Student: The target is a bacterial M67 family peptidase: MKNETLTLAAHLIEAMIEHARNELPNECCGVLIGRYGVFERAIPITSIHPSPDSYFMSPEEQIEIFTELGKSGESFLGIYHSHPDGPAFPSGMDLKLAFHPEAVYLIISLKDRNHPEVRAYRIERENLSEILINTTAG

The starting binder is a nanobody, numbered sequentially along its chain: QVQLVESGGGLVQPGGSLRLSCVASGFTDSKYVANWFRQAPGKEREFVAGVGLSKDTTYYADSVKGRFTVSRDDAKNTVYLQMNSLKPEDTGVYYCKRRRILEPRPLWGQGTQVTVSS

This is the structural model for those sequences.
């Protein structure tokens, strides 16, 4: 099986890190969207059960975002969330609740507030594989 | 530019009530979500209450459930926090935060002081 790689523009990584910082001490969450497999936008979603160690994406916001994707022709490509005090690695609960095997799961760790870490994963039926991120300028 | 202005804070005795308002200038629709946060001196900012896209979607920190009610009035571009049965531990600066759907950055107000003291 090939090792998977993901190309992300630096501004998307920066946007997710900024969102994660702004939600401290709680976890943040959101989605990544784009066209033809190219990640173009990172969209925040409210966690409606605010917590430093869990998140729950607002169903209302998901419906609204999905409606806009249908109009624009953009696709849902990934999900991100943050770990304010944990590593950039899925918890057991993250694995159990990963219902989109087609999506890339990104985790932003702010355990070291000065050196955020972003890692990406494919998750299918609790099977985990890391996706290597190749960051591009722009 | 859109600005958020909180009002309604003040000094109140324990057991009293206050109603905070967060008014937005420049908003033209209701596709936003809103939260209230508070911060006491020397403490981290903490979530208090939030209202979603639907006025019926509300959620609260455990410390305020049953005492505080968040609401929105889209005709007035205003989000409210009704605070009842106030306790000294509710003292702090209360901040309104709003984010439009599909916008990456939230807006924050400057805050309004709430002091609960004998």
């Amino acid at each position: 099986m090939k090792n998977e790689t993901l190309t992300l523009a630096a501004h998307l990584i920066e946007a997710m890190i900024e969102h994660a910082r702004n939600e401290l001490p709680n976890e943040c969450c959101g989605v990544l969207i784009g066209r033809y497999g190219v990640f173009e936008r990172a969209i925040p979603i409210t966690s409606i059960h605010p917590s430093p160690d869990s998140y729950f994406m607002s169903p209302e916001e998901q419906i609204e975002i999905f409606t806009e994707l249908g109009k624009s022709g953009e696709s849902f490509l990934g999900i991100y969330h943050s770990h304010p005090d944990g590593p950039a690695f899925p918890s057991g609960m993250d694995l159990k609740l990963a219902f989109h095997p087609e999506a890339v799961y990104l985790i932003i760790s702010l355990k070291d507030r000065n050196h955020p870490e972003v890692r990406a994963y494919r998750i299918e039926r609790e099977n985990l594989s890391e996706i290597l991120i190749n960051t591009t300028a722009g | 530019q859109v600005q958020l202005v909180e009002s309604g804070g003040g000094l109140v005795q324990p057991g009293g009530s206050l109603r905070l308002s967060c008014v937005a200038s420049g908003f033209t629709d209701s596709k936003y979500v809103a939260n209230w946060f508070r911060q006491a001196p020397g403490k981290e900012r903490e979530f208090v209450a939030g209202v979603g896209l639907s006025k019926d979607t509300t959620y609260y920190a455990d410390s305020v459930k049953g005492r505080f009610t968040v609401s929105r009035d889209d005709a007035k571009n205003t989000v409210y926090l009704q605070m009842n049965s106030l306790k000294p531990e509710d003292t702090g600066v209360y901040y309104c935060k709003r984010r439009r759907i599909l916008e990456p950055r939230p807006l924050w107000g400057q805050g309004t002081q709430v002091t609960v003291s004998s």

Where do they meet?

Tutor: The target offers helical glutamates (Glu23, Glu60, Glu61, Glu64, Glu68) beside a largely uncharged stretch from Ile43 to Pro50. All structures and outcomes here are in silico predictions, not measurements.

Student: What do the binder swaps T57V, R99S, P104L and R105G do?

Tutor: In CDR2, Thr57 hydrogen-bonds to target Glu60. In CDR3, Arg99 bonds to target Thr46 and the Pro44 backbone and pairs with Glu61, Pro104 grazes the target, and Arg105 has no lasting contact. The predicted effect is strongly negative, with no reliable pose. Losing Arg99's network is a plausible cause, though four residues change together.

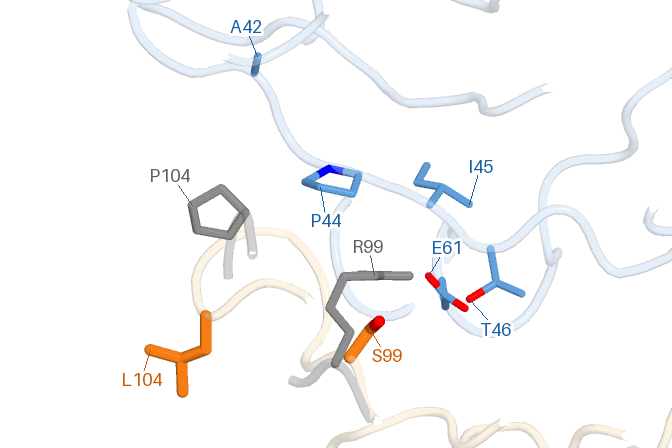
R99S and P104L overlaid on the earlier pose near target Pro44, Thr46 and Glu61, with old side chains gray, new ones orange and target residues blue. Each close-up shows one of several predicted models, with close polar atoms joined by dashes; the discussion ignores those that don't recur across predictions.

Student: And K31R with Y59R?

Tutor: Lys31 in CDR1 pairs with target Glu64, while Tyr59 in CDR2 lies against target Thr46, Ile48 and Pro50. Predicted affinity is essentially unchanged, so neither swap stays. Arg31 also reaches Glu68, and Arg59 keeps the packing while bonding to the Ser47 backbone, but these additions bring no net benefit.

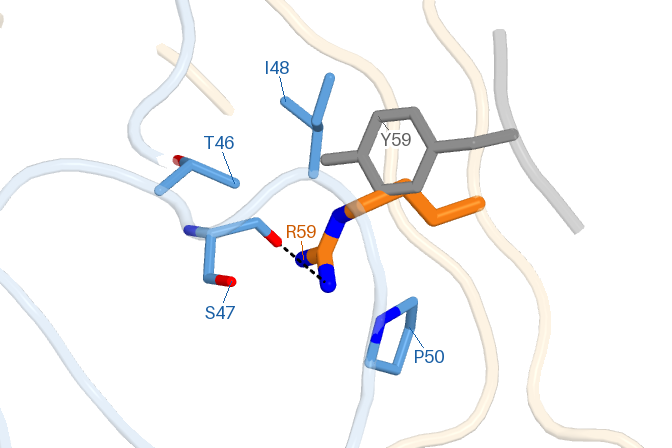
Y59R beside target Thr46, Ser47, Ile48 and Pro50.

Student: What about R99I and P106I?

Tutor: Arg99 links target Pro44, Thr46 and Glu61; Pro106 has no stable partner. This design badly underperforms in silico and finds no dependable pose. Isoleucine cannot supply arginine's charge or side-chain hydrogen bonds, though replacing proline could also disturb the loop.

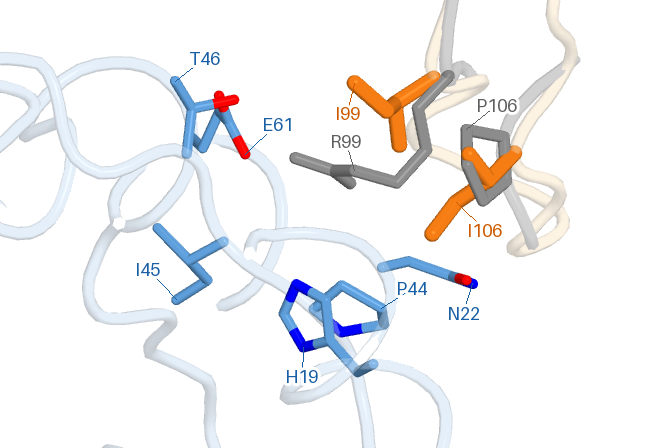
R99I and P106I overlaid on the earlier pose near target Asn22, Thr46 and Glu61.

Student: How do T57L and Y59W fare?

Tutor: Thr57 bonds to target Glu60, and Tyr59 covers Thr46, Ile48 and Pro50. The pair is predicted to stabilize the complex, giving a new working design. Leu57 trades the hydrogen bond for packing against Ile48 and Glu60, while Trp59 keeps tyrosine's partners. Together they probably bury more nonpolar surface around Ile48.

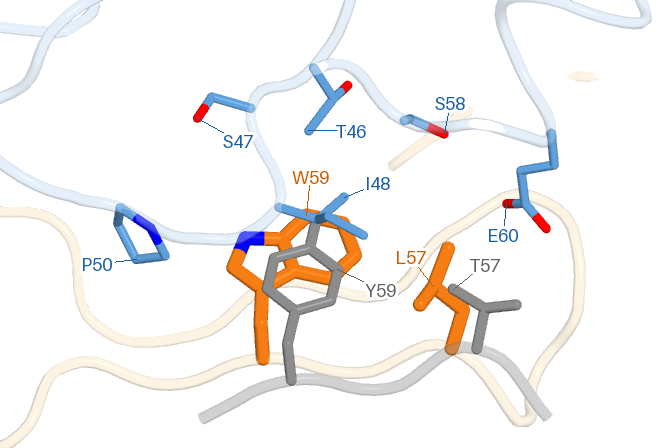
T57L and Y59W around target Ile48, Pro50 and Glu60.

Student: What happens with V33F, S54D, K97L and L102M?

Tutor: Val33 touches target Glu61, Ser54 makes a backbone bond to Glu60, Lys97 pairs with Glu23, and Leu102 meets Ile65 and Glu68. Predicted affinity is much lower, and the pose is uncertain. Removing a positive charge and adding a negative one likely suits this acidic surface poorly; phenylalanine may also crowd it.

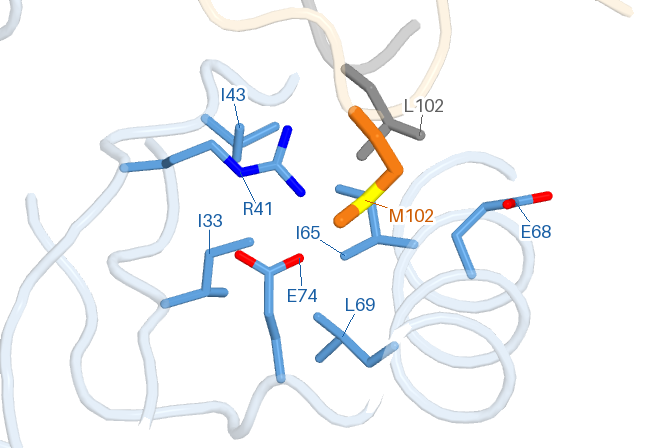
L102M near target Ile43, Ile65 and Glu68.

Student: And W59L with R99N?

Tutor: Trp59 spans target Thr46, Ile48 and Pro50, and Arg99 holds its polar network. These swaps are predicted to destabilize the complex severely, leaving no trustworthy pose. Serine, isoleucine and asparagine at 99 all share this result, suggesting that arginine's reach and charge matter, although it is never replaced alone.

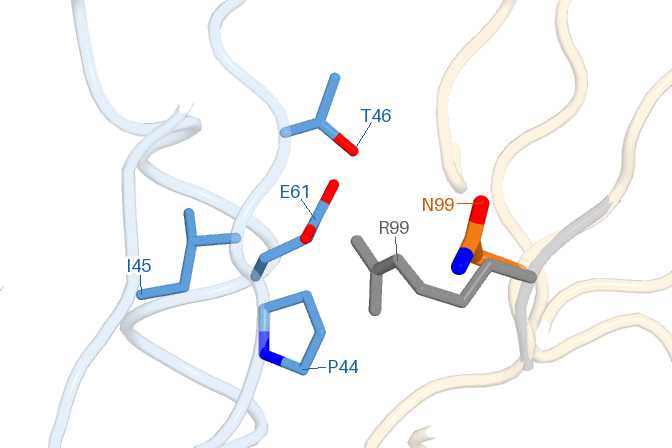
R99N overlaid on the earlier pose near target Pro44, Thr46 and Glu61.

Student: What about K55R, L57S, W59Y and R105D?

Tutor: Lys55 and Arg105 contribute little contact, while Leu57 and Trp59 both rest on target Ile48. The predicted effect is negative. Ser57 bonds to Glu60 but leaves Ile48, Tyr59 misses Pro50, and Arg55 and Asp105 find no lasting partner. Thinner packing may be responsible.

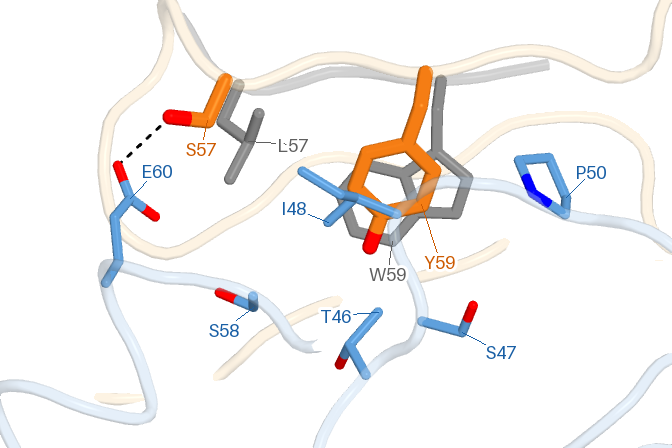
L57S and W59Y near target Ile48, Pro50 and Glu60.

Student: How about L102R and P104A?

Tutor: Leu102 sits against target Ile65 and Glu68; Pro104 only brushes Ala42 and Pro44. This design outperforms the working design in silico and replaces it. Arg102 packs against Ile43 and forms a salt bridge with Glu68, while Ala104 meets His19 and makes a backbone bond to Asn22. Charge pairing and a freer loop could both help, even though Arg99 loses its Pro44 bond.

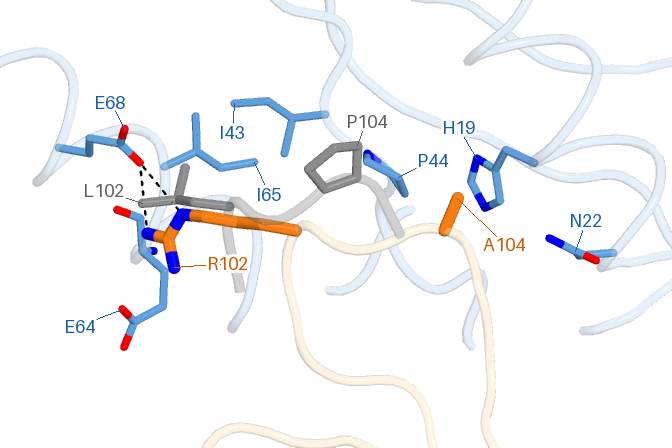
L102R and P104A among target His19, Asn22, Ile43 and Glu68.

Student: What do V33S, L53K, E103V and A104Q do?

Tutor: Val33 now touches target Thr46, Leu53 contacts Glu60 and Glu64, Glu103 skims Pro44, and Ala104 engages His19 and Asn22. Predicted affinity is lower. Ser33 bonds to Thr46, Val103 still skims Pro44, and Lys53 pairs with Glu64 as binder Lys31 loses that bridge. Gln104 reaches Ala15 and Glu18 but gives up the Asn22 bond. These trades may cost more than they return.

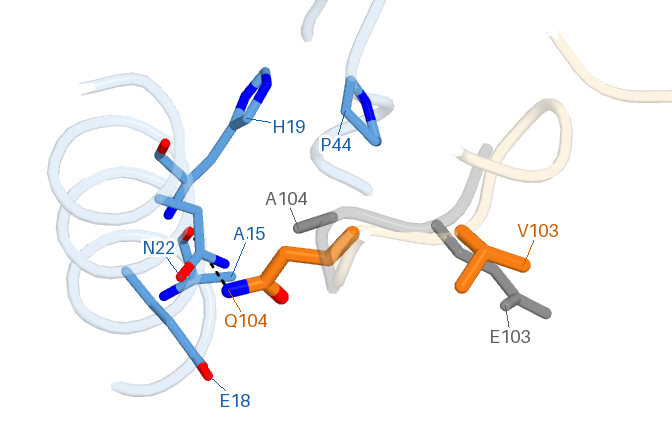
A104Q and E103V near target Ala15, Glu18, His19 and Pro44.

Student: And S54K with L57Y?

Tutor: Ser54 bonds to target Glu60 through both backbone and side chain; Leu57 lies against Ile48 and Glu60. The design underperforms in silico. Tyr57 keeps those partners, but Lys54 retains only the backbone bond. Binder Arg102 also leaves Ile43 and approaches the similarly charged target Arg41. The lost contacts may outweigh those that Val33 and Arg99 regain.

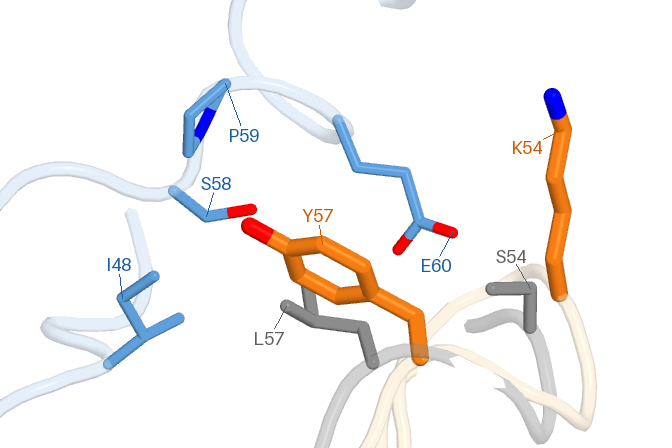
S54K and L57Y near target Ile48 and Glu60.

Student: What about E103D and R105L?

Tutor: Glu103 hardly reaches target Pro44, while Arg105 now pairs with Glu18. The swaps are predicted to destabilize the complex. Asp103 remains peripheral, Leu105 has no lasting contact, and Arg102 slips off Ile43. Losing the bridge and that packing with nothing in return could explain it.

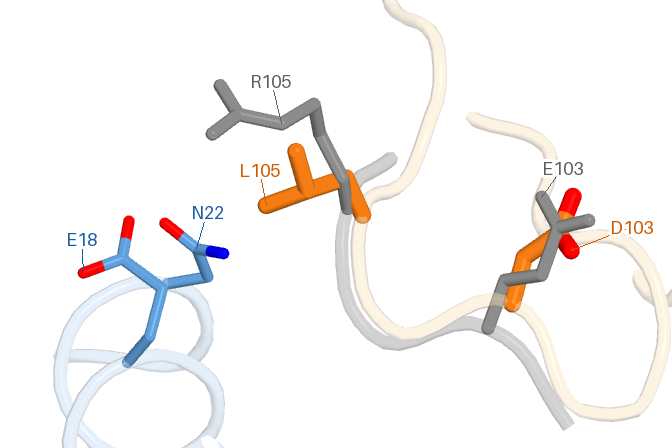
E103D and R105L near target Glu18 and Asn22.

Student: How do K31R and K55H fare?

Tutor: Lys31 pairs with target Glu64, and Lys55 has no regular partner. The predicted effect is positive, so both enter the working design. Arg31 keeps the bridge, His55 makes no stable contact, and Arg102 edges toward target Arg41. The contacts do not explain the gain, and K31R earlier brought none alongside Y59R.

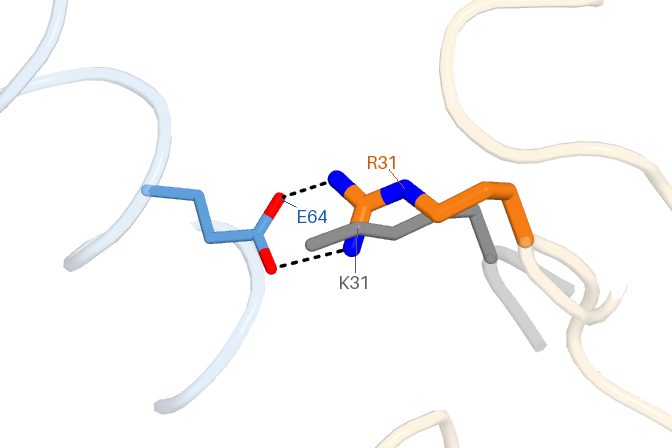
K31R beside target Glu64.

Student: What happens with G52Y, L57S, R105S and P106R?

Tutor: Gly52 scarcely touches target Glu60, Leu57 meets Ile48 and Glu60, Arg105 pairs with Glu18, and Pro106 rests on Asn22. Predicted affinity is higher, and all four carry forward. Tyr52 hydrogen-bonds to Ser58 and Glu61, Ser57 and His55 bond to Glu60, and Arg106 bonds to the Asn22 backbone, which Ser105 sits loosely beside. Binder framework Glu44 also meets target Pro25. These gains apparently outweigh losing the Glu18 bridge and the backbone bonds from Leu53 and Ser54 to Glu60. L57S also appears in an earlier setback, so its value may depend on its neighbours.

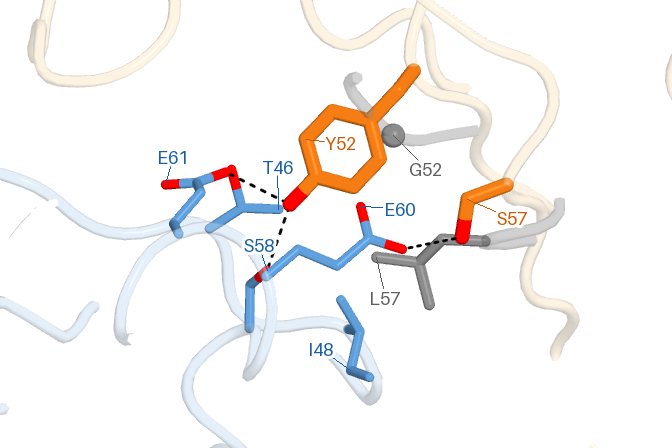
G52Y and L57S near target Ser58, Glu60 and Glu61.

Student: And R31Y with V33Q?

Tutor: Arg31 pairs with target Glu64, and Val33 lies against Thr46. The design falls far behind in silico, with no convincing pose. Tyrosine cannot form the salt bridge, and glutamine may be too long for valine's place.

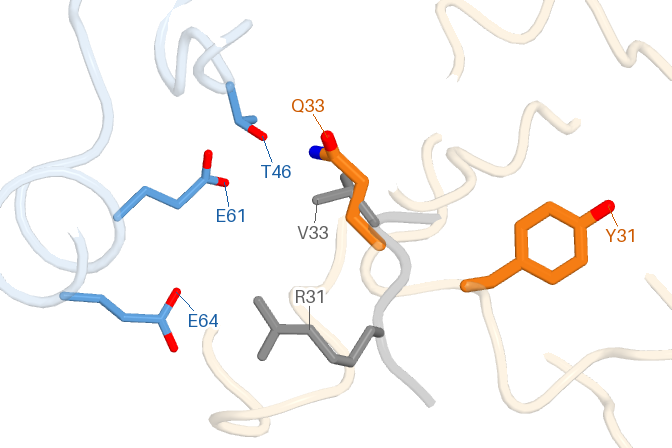
R31Y and V33Q overlaid on the earlier pose near target Thr46, Glu61 and Glu64.

Student: What about A34M, W59Y, A104P and R106A?

Tutor: Ala34 has no regular target contact, Trp59 covers Thr46 and Ile48, Ala104 meets His19 and Asn22, and Arg106 bonds to Asn22. The predicted effect is strongly negative. Pro104 keeps alanine's contacts and adds others, but Ala106 nearly lets go of Asn22, and both Tyr59 and Val33 lose Thr46. Those losses may dominate, though Met34, still without a target partner, could disturb the nanobody's core.

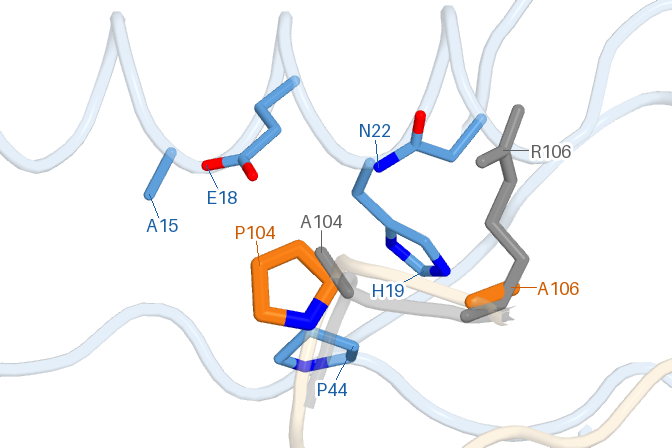
A104P and R106A near target Glu18, His19 and Asn22.

Student: Which design is best overall?

Tutor: The one completed by G52Y, L57S, R105S and P106R, with a confident modelled interface and much higher predicted affinity than the start: QVQLVESGGGLVQPGGSLRLSCVASGFTDSRYVANWFRQAPGKEREFVAGVYLSHDSTWYADSVKGRFTVSRDDAKNTVYLQMNSLKPEDTGVYYCKRRRIREASRLWGQGTQVTVSS

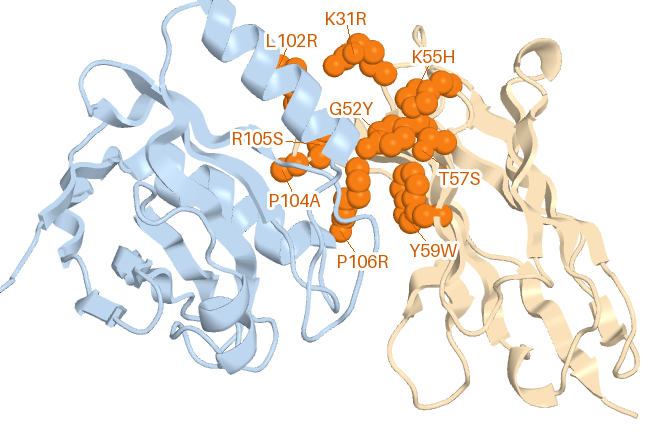
The final complex, with the target pale blue, the binder pale orange and changed side chains as orange spheres.

Student: So what does this target want?

Tutor: The predictions favor positive binder residues facing its glutamates: Arg31 at Glu64, Lys97 at Glu23, and Arg102 at Glu64 and Glu68. They favor keeping Arg99 at Thr46, and offering hydrogen bonds from Tyr52 to Ser58 and Glu61 and from His55 and Ser57 to Glu60. The uncharged stretch suits binder Trp59 on Thr46 and Ile48, compact Val33 on Thr46, and framework Phe47 on Pro50. Near target His19 and Asn22, small Ala104 and long, polar Arg106 are preferred.

They argue against replacing Arg99, enlarging Val33, returning Trp59 to tyrosine, or removing the positive charge at 31 or 97. Because swaps always come in groups, each preference is an inference.